The target is a plasmid stabilization protein with the sequence: MTHRVVFSEAAEKDLLDLLIYLVPQAGERIARAYVDRLIDYCSDFDTFPERGTRHDDVRPGLRTVGYRRRATIAFTIKDKTVTIVRIFHGGRDVILSDEDDAF

The starting binder is a nanobody (VHH) with the sequence: QLQLVESGGGLVQAGGSLRLSCTASGSGYGMGWFRQGPGKEREFVAYIWRDGSSTYYADSVKGRFTISRDNAKNTLYLQMNSLKSEDTAVYYCAAFDITGNRIDVWGKGTRVTVSS

Backbone model:
Amino acid sequence: MTHRVVFSEAAEKDLLDLLIYLVPQAGERIARAYVDRLIDYCSDFDTFPERGTRHDDVRPGLRTVGYRRRATIAFTIKDKTVTIVRIFHGGRDVILSDEDDAF
Amino acid sequence: QLQLVESGGGLVQAGGSLRLSCTASGSGYGMGWFRQGPGKEREFVAYIWRDGSSTYYADSVKGRFTISRDNAKNTLYLQMNSLKSEDTAVYYCAAFDITGNRIDVWGKGTRVTVSS
Repeated sequence: MTHRVVFSEAAEKDLLDLLIYLVPQAGERIARAYVDRLIDYCSDFDTFPERGTRHDDVRPGLRTVGYRRRATIAFTIKDKTVTIVRIFHGGRDVILSDEDDAF
Repeated sequence: QLQLVESGGGLVQAGGSLRLSCTASGSGYGMGWFRQGPGKEREFVAYIWRDGSSTYYADSVKGRFTISRDNAKNTLYLQMNSLKSEDTAVYYCAAFDITGNRIDVWGKGTRVTVSS
């Protein structure tokens, strides 16, 4: 069945920080579009959420998955709820696909 | 739909103070201030969460500017102290719904000029 996807306060702050970073560099429209696609990607965890890499040694139930090699999404699954815990953006390895940067 | 109206801009001497206001036609949004100086890109100034619990400032204004809000009046404030010539800009109020309706709304801006 479909899981409910929620964003923690920390993840919302991570997304705000990303938007603030992108607006001066790419303009309001492109920055918002990028953040929206990242949010859409997270929201798609409502089906088949058991993806990415497990990090039970850090926190039981913790998983991470990459997004376009520009962001790492940390999340947990408990009952029928997927909680997006953090979104880490701007990794040192910027060998990412640029196909969505055009927006 | 959601509308933002800024006020309080004007001409002020360096070292002076000014208070900007932004009235929103609705509630439930995180809100902030951006600015755009002459020949420059729009830059972040300050942000305050929807319930007022957390604030966030650009390094260039920390200690000089204070963001606050009055949710009963749907009004956002920016208290600007110790103003410098580099603070000269058009100041834009913005309201964000980051994860919900994913709406960014911008005001038309209010001009602040800091003279020597």

The site is mostly helical. Its nonpolar surface includes target L15, L16, L19, I20, V23, V35 and I39, with F7 contributed by a strand, among charged residues such as E12, K13, E28, R32, D36 and D40. The starting nanobody meets it with CDR3 (F96, I98, T99, R102, D104), the CDR2 region (Y47, W49, R50) and the framework (F34, R42, F44, W106). Numbering is sequential along each chain and follows no antibody scheme.

All structures and effects described here are computed, and none comes from a measurement. Each candidate is an edit to the parent, the best binder so far, and is compared with it. An edit carries forward only when its candidate becomes the parent.

R102F, in CDR3, is expected to hurt. The parent's arginine forms a salt bridge with target D40, hydrogen-bonds to the backbone of target D36 and lies against target I39. With phenylalanine, the binder cannot be placed reliably. The ring offers neither charge nor a hydrogen-bond donor, which probably makes it a poor match for this acidic stretch.

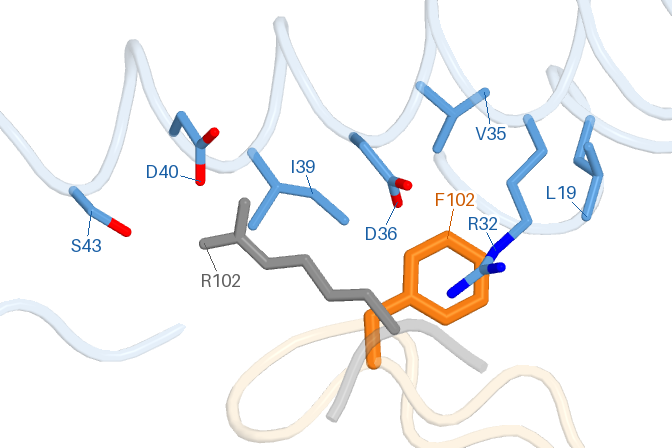
R102F is shown with the old side chain in gray, the new one in orange, and nearby target residues, including D36, I39 and D40, in blue. Dashes in these pictures mark polar contacts in a single prediction; the text counts only contacts that most of the models share.

T99V, also in CDR3, is superior by the score and becomes the parent. Threonine rests against target F7 and hydrogen-bonds to target E12, whereas valine packs against both. Replacing the hydroxyl with a methyl preserves the branched shape and may suit the aromatic neighbor better. Elsewhere, binder W49 gains packing and a hydrogen bond with target E9 while leaving target L16, and binder Y56 meets target K13.

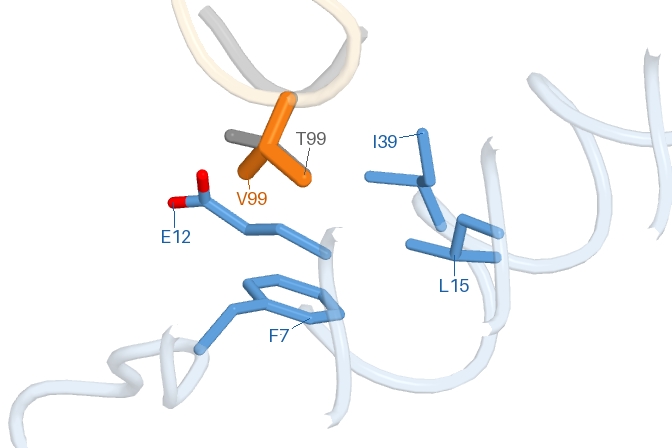
T99V is shown with target F7, E12, L15 and I39.

I98M, at the adjacent position, is inferior by the score. Isoleucine contacts target L15 and L16, and its backbone hydrogen-bonds to target R32. Methionine keeps both leucines and reaches target L19, but the hydrogen bond disappears. Although packing also grows elsewhere, the flexible, unbranched chain may hold the loop less firmly.

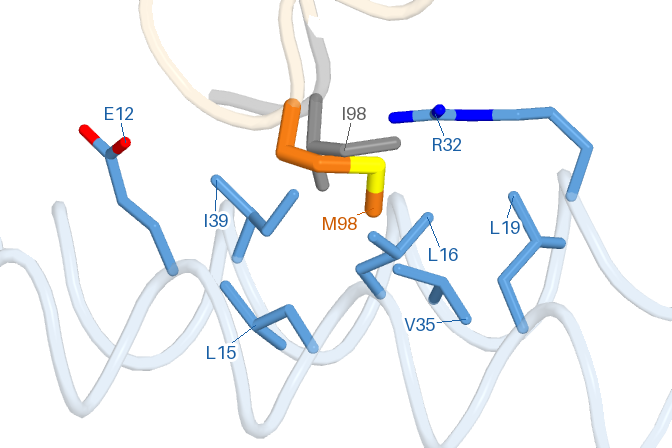
I98M is shown among target L15, L16, L19 and R32.

I98V is expected to make little difference, and the parent stands. Valine retains the contacts with target L15 and L16 and the backbone hydrogen bond to target R32. The changes elsewhere match those seen with methionine, suggesting that a compact, β-branched side chain is what separates the two outcomes.

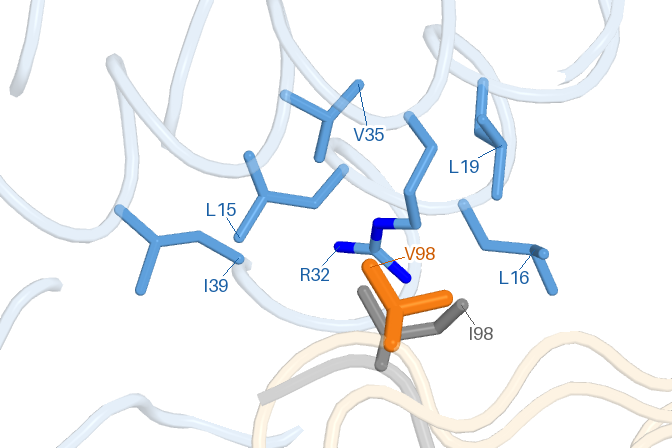
I98V is shown with target L15, L16, R32 and V35.

V99R is expected to hurt greatly. Valine's fit against target F7 and E12 gives way to a complex with no dependable arrangement. Arginine could in principle pair with the glutamate, but it is probably too long for a space that accommodates threonine or valine.

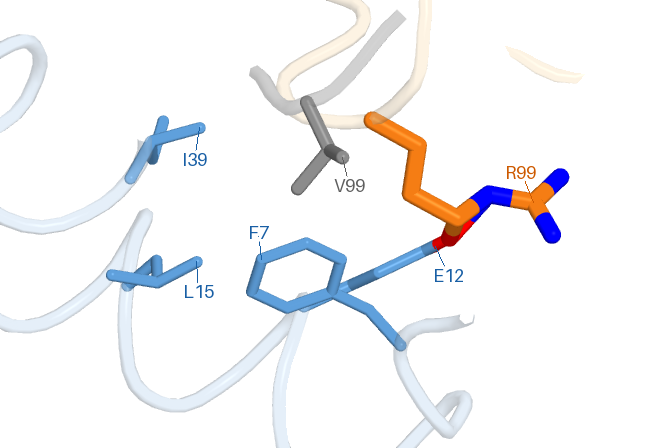
V99R is shown near target F7, E12, L15 and I39.

R102Y is far inferior by the score. The parent's links to target D36, I39 and D40 have no clear replacement, because the binder's position becomes uncertain. Tyrosine can donate a hydrogen bond, yet that apparently does not substitute for arginine's charge and flexible reach.

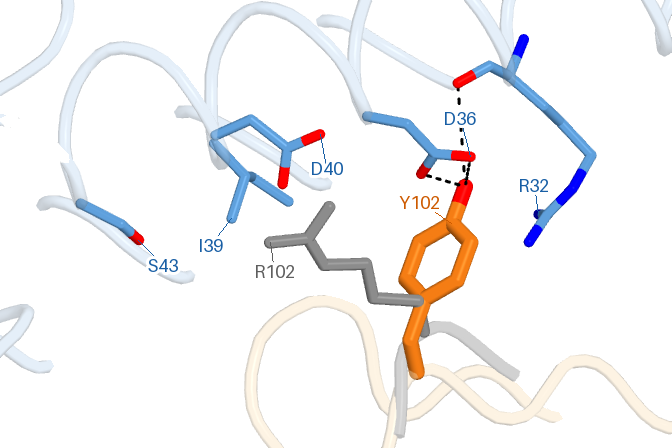
R102Y is shown alongside target R32, D36, I39 and D40.

Y56I, on the strand following CDR2, is expected to hurt. Tyrosine lies against target K13, while isoleucine only grazes target D17 and I20. The hydrogen bond from binder S54 to target K13 is also lost. In this parent, the broad ring may help keep the lysine in place.

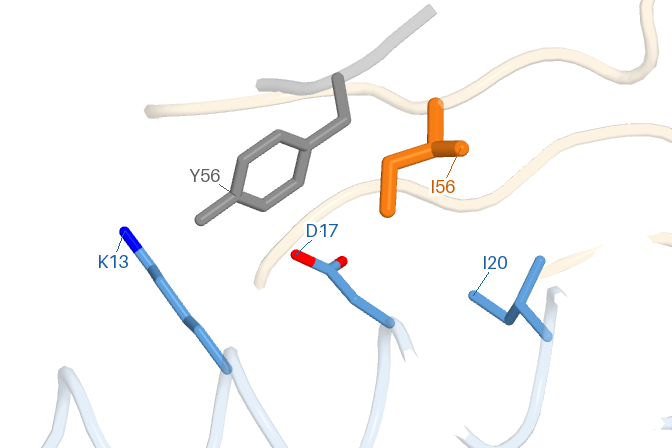
Y56I is shown with target K13, D17 and I20.

S53Q, within CDR2, is inferior by the score. Neither residue makes a persistent contact with the target. Nearby, binder W49 gives up its packing and hydrogen bond with target E9 and returns to target L16. An indirect effect on the loop is possible, but the contacts do not establish a cause.

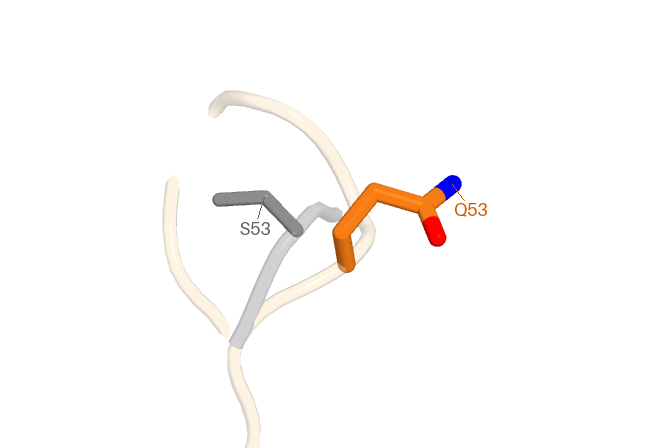
S53Q is shown with the old binder laid onto the new pose and no target residue close enough to draw.

G30A, in CDR1, is expected to help, and it joins T99V in the parent. Glycine has no lasting target contact, and alanine only brushes target L16. Binder Y47 gains a hydrogen bond to target D17 and packing with target I20, and binder W49 regains target L16, although binder Y56 leaves target K13. The methyl may fill a small gap or restrain a flexible backbone.

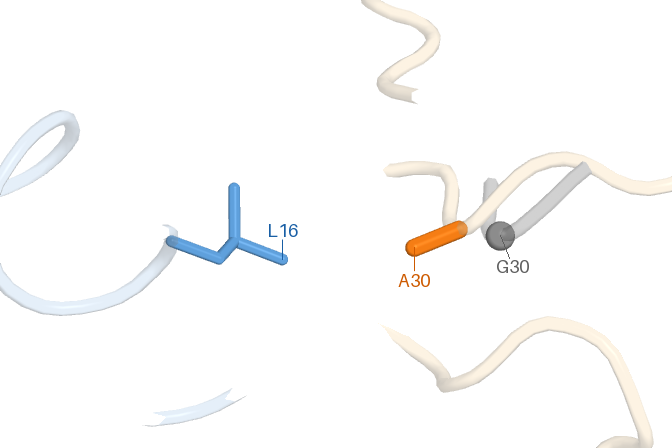
G30A is shown beside target L16.

I98E is far inferior by the score. In this parent, isoleucine sits against target L16 and keeps its backbone hydrogen bond to target R32. Glutamate yields no trustworthy placement of the binder, plausibly because burying a carboxylate among the target's leucines is costly.

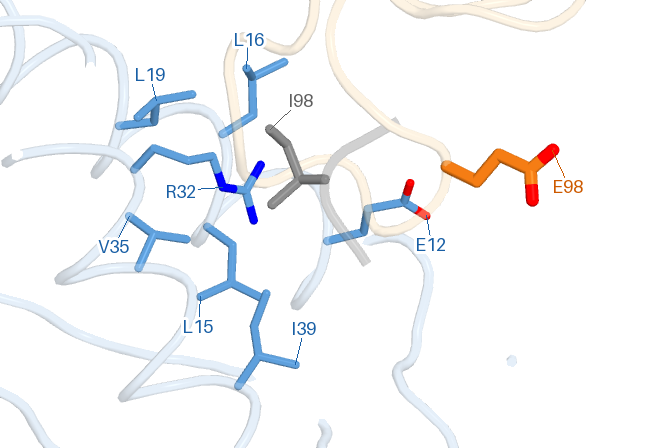
I98E is shown with the variant laid onto the earlier design's pose, near target L15, L16, L19 and R32.

R102F, now made in the G30A/T99V parent, is expected to hurt severely. Phenylalanine settles against target R32, abandoning arginine's interactions with target D36, I39 and D40. Binder R42 also loses its salt bridge to target E28, binder F96 leaves target L19, and binder D104 approaches the like charge of target E28. The arginine thus appears to support the interface beyond its immediate partners.

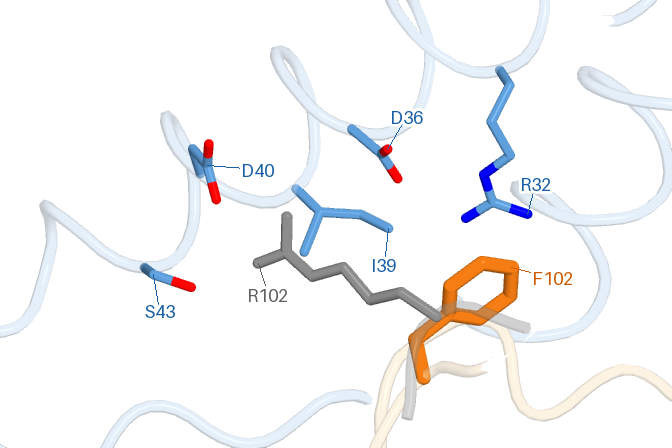
R102F is shown with target R32, D36, I39 and D40.

D97S, in CDR3, is inferior by the score. Aspartate lies close to target E12, a potentially repulsive pairing, while serine makes only glancing contact with target R32. However, binder R102 loses its hydrogen bond to the backbone of target D36. The aspartate may help shape the loop enough to outweigh the repulsion.

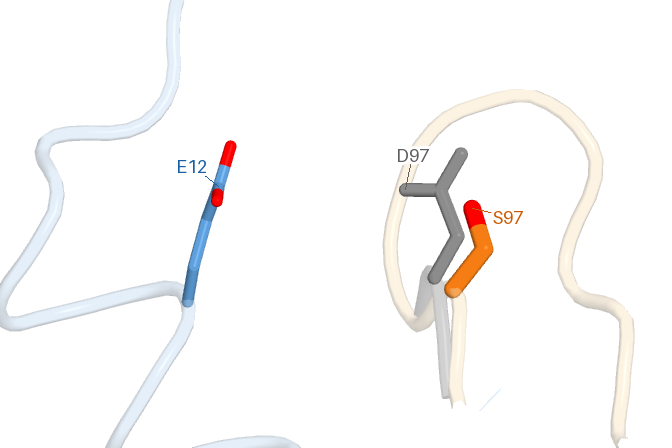
D97S is shown next to target E12.

I98R is expected to hurt greatly. Isoleucine's packing with target L16 and backbone hydrogen bond to target R32 are lost, and arginine merely skims target E12. The binder shifts, bringing its Y56, V99 and N101 to target I20, I39 and D36, respectively. Meanwhile, binder R42 parts from target E28, binder F96 from target L19, and binder R102 from the backbone of target D36. Together with I98E, this suggests that the nonpolar patch accommodates neither sign of charge.

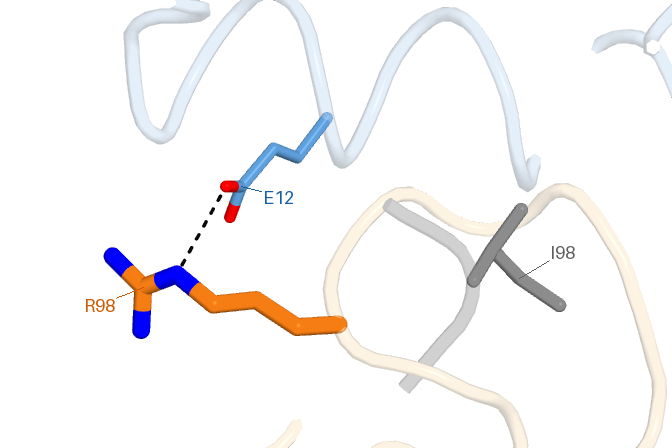
I98R is shown with the old binder laid onto the new pose, near target E12.

D104Y, near the end of CDR3, is expected to help and is carried into the parent. Aspartate packs and forms a salt bridge with target R32. Tyrosine gives up the charge pairing but still lies against that arginine, extends to target L19 and D36, and hydrogen-bonds to the latter. A ring tipped with a hydroxyl seems well suited to this mixed surface. Elsewhere, binder E41 meets target P24, and binder W49 leaves target L16.

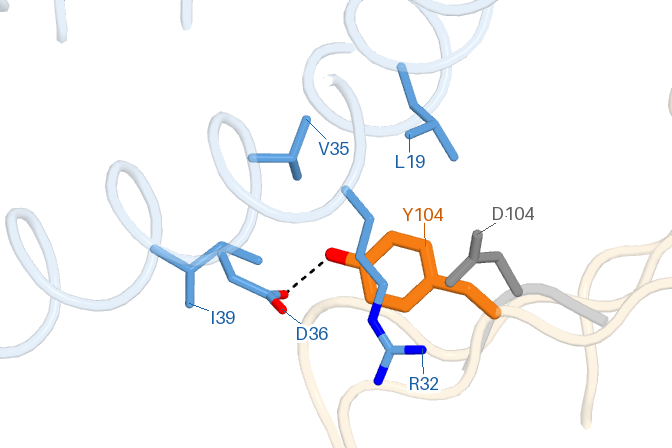
D104Y is shown among target L19, R32, V35 and D36.

V99Y is far inferior by the score. Tyrosine keeps contact with target F7 and adds a hydrogen bond to its backbone, but loses valine's packing with target E12. Binder R102 also loses a backbone hydrogen bond to target R32 and a salt bridge with target D36. As with V99R, excess bulk is a likely cause, here apparently disturbing the rest of the loop.

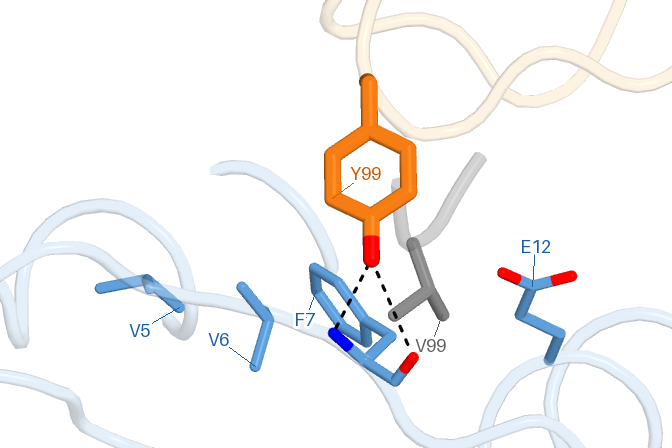
V99Y is shown with the old binder laid onto the new pose, near target V5, V6, F7 and E12.

F96Y, early in CDR3, is expected to hurt. Both rings contact target L16 and L19, so local packing does not explain the difference, although the hydroxyl may be poorly accommodated beside leucines. Farther away, binder R42 loses its salt bridge with target E28, binder E41 leaves target P24, and binder D51 nears the like charge of target E9.

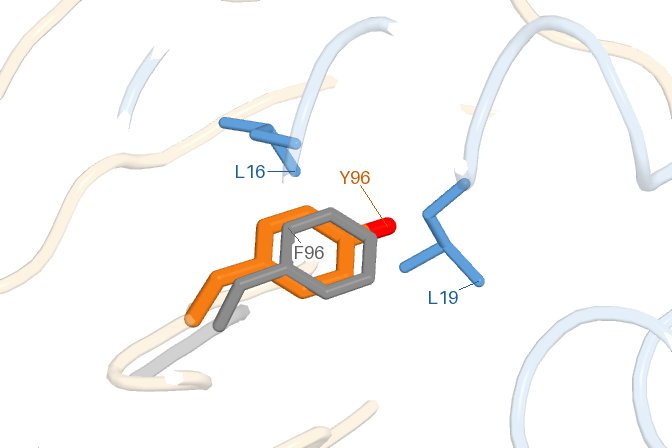
F96Y is shown with target L16 and L19.

Y47M, at the edge of CDR2, is about level with the parent by the score and is not retained. Methionine preserves tyrosine's packing against target L16 and I20 but lacks its hydrogen bond to target D17, while binder W49 regains target L16. Covering the nonpolar pair seems to matter more than that bond.

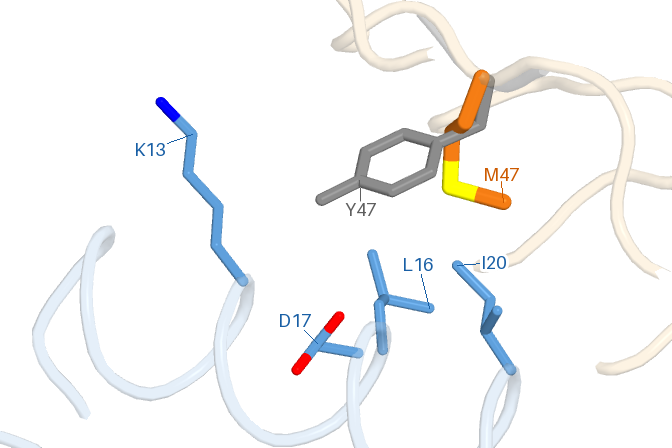
Y47M is shown with target K13, L16, D17 and I20.

Y104E is inferior by the score. Glutamate restores a salt bridge to target R32 but gives up tyrosine's packing across target L19, R32 and D36, along with the hydrogen bond to target D36. Binder E41 also parts from target P24. Both acidic residues fall below tyrosine here, suggesting that broad coverage is worth more than the charge pair.

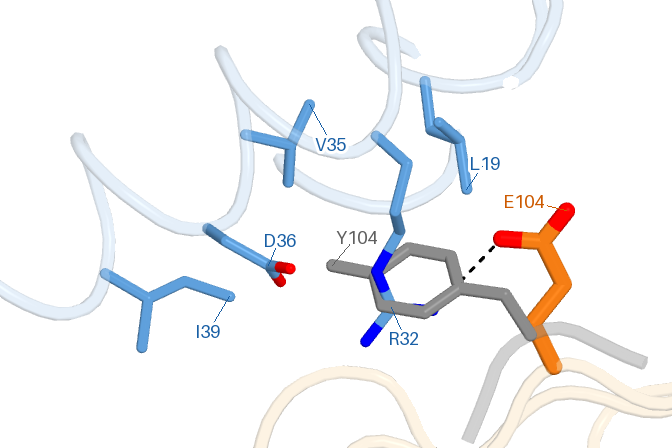
Y104E is shown near target L19, R32, V35 and D36.

Y47Q is expected to be roughly neutral, leaving the parent unchanged. Glutamine, like methionine, contacts target L16 and I20 without the hydrogen bond to target D17, and binder W49 again picks up target L16. The position appears to tolerate varied chemistry in side chains long enough to reach this surface.

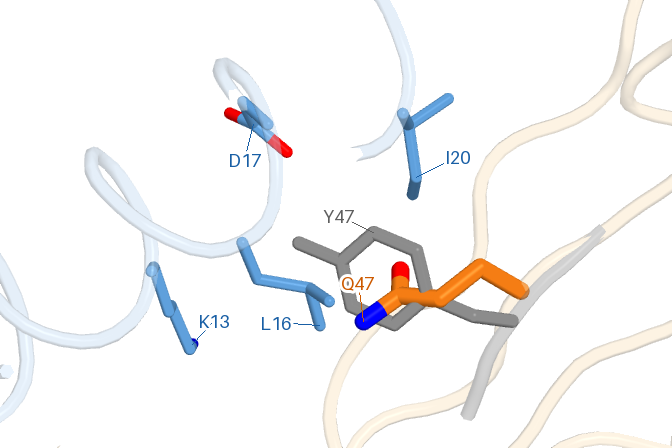
Y47Q is shown alongside target K13, L16, D17 and I20.

The best design overall is G30A/T99V/D104Y, which is far superior to the start by the score and has a confidently predicted interface. Its sequence is: QLQLVESGGGLVQAGGSLRLSCTASGSGYAMGWFRQGPGKEREFVAYIWRDGSSTYYADSVKGRFTISRDNAKNTLYLQMNSLKSEDTAVYYCAAFDIVGNRIYVWGKGTRVTVSS

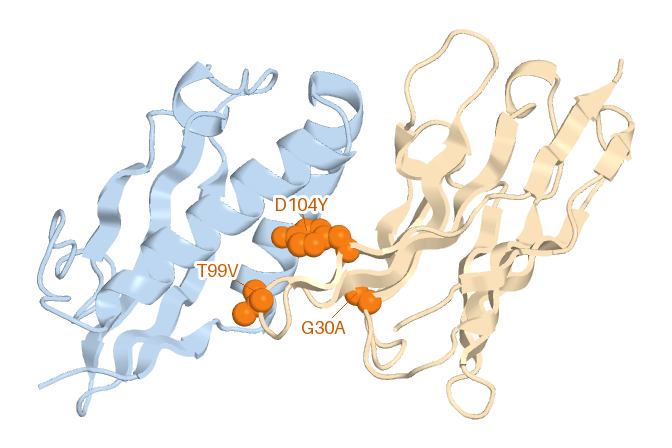
The whole final complex is shown with the target in pale blue, the binder in pale orange and the side chains of G30A/T99V/D104Y as orange spheres.

The predictions favor a binder whose CDR3 covers the target's nonpolar helical surface and engages the charges around it. Binder position 102 is best as arginine, facing target D36 and D40. Position 98 calls for isoleucine or valine against target L15 and L16, and position 99 for a compact residue, preferably valine, beside target F7. Tyrosine is favored at binder position 104, spanning target L19, R32 and D36, as are phenylalanine at 96 and alanine at 30. Around this core, binder W49 lies against target E9, E12 and K13, and binder R42 and R50 pair with target E28 and E12, respectively, though no edit tests these residues. Binder position 47 accepts tyrosine, methionine or glutamine.

The predictions most strongly disfavor charge at binder position 98, bulk at 99 and aromatic replacements at 102. They also weigh against methionine at 98, an acid at 104, and the edits F96Y, D97S, Y56I and S53Q. An added hydrogen bond or a removed repulsion is not enough in itself to improve predicted binding, particularly when binder R102 loses part of its hold on the target.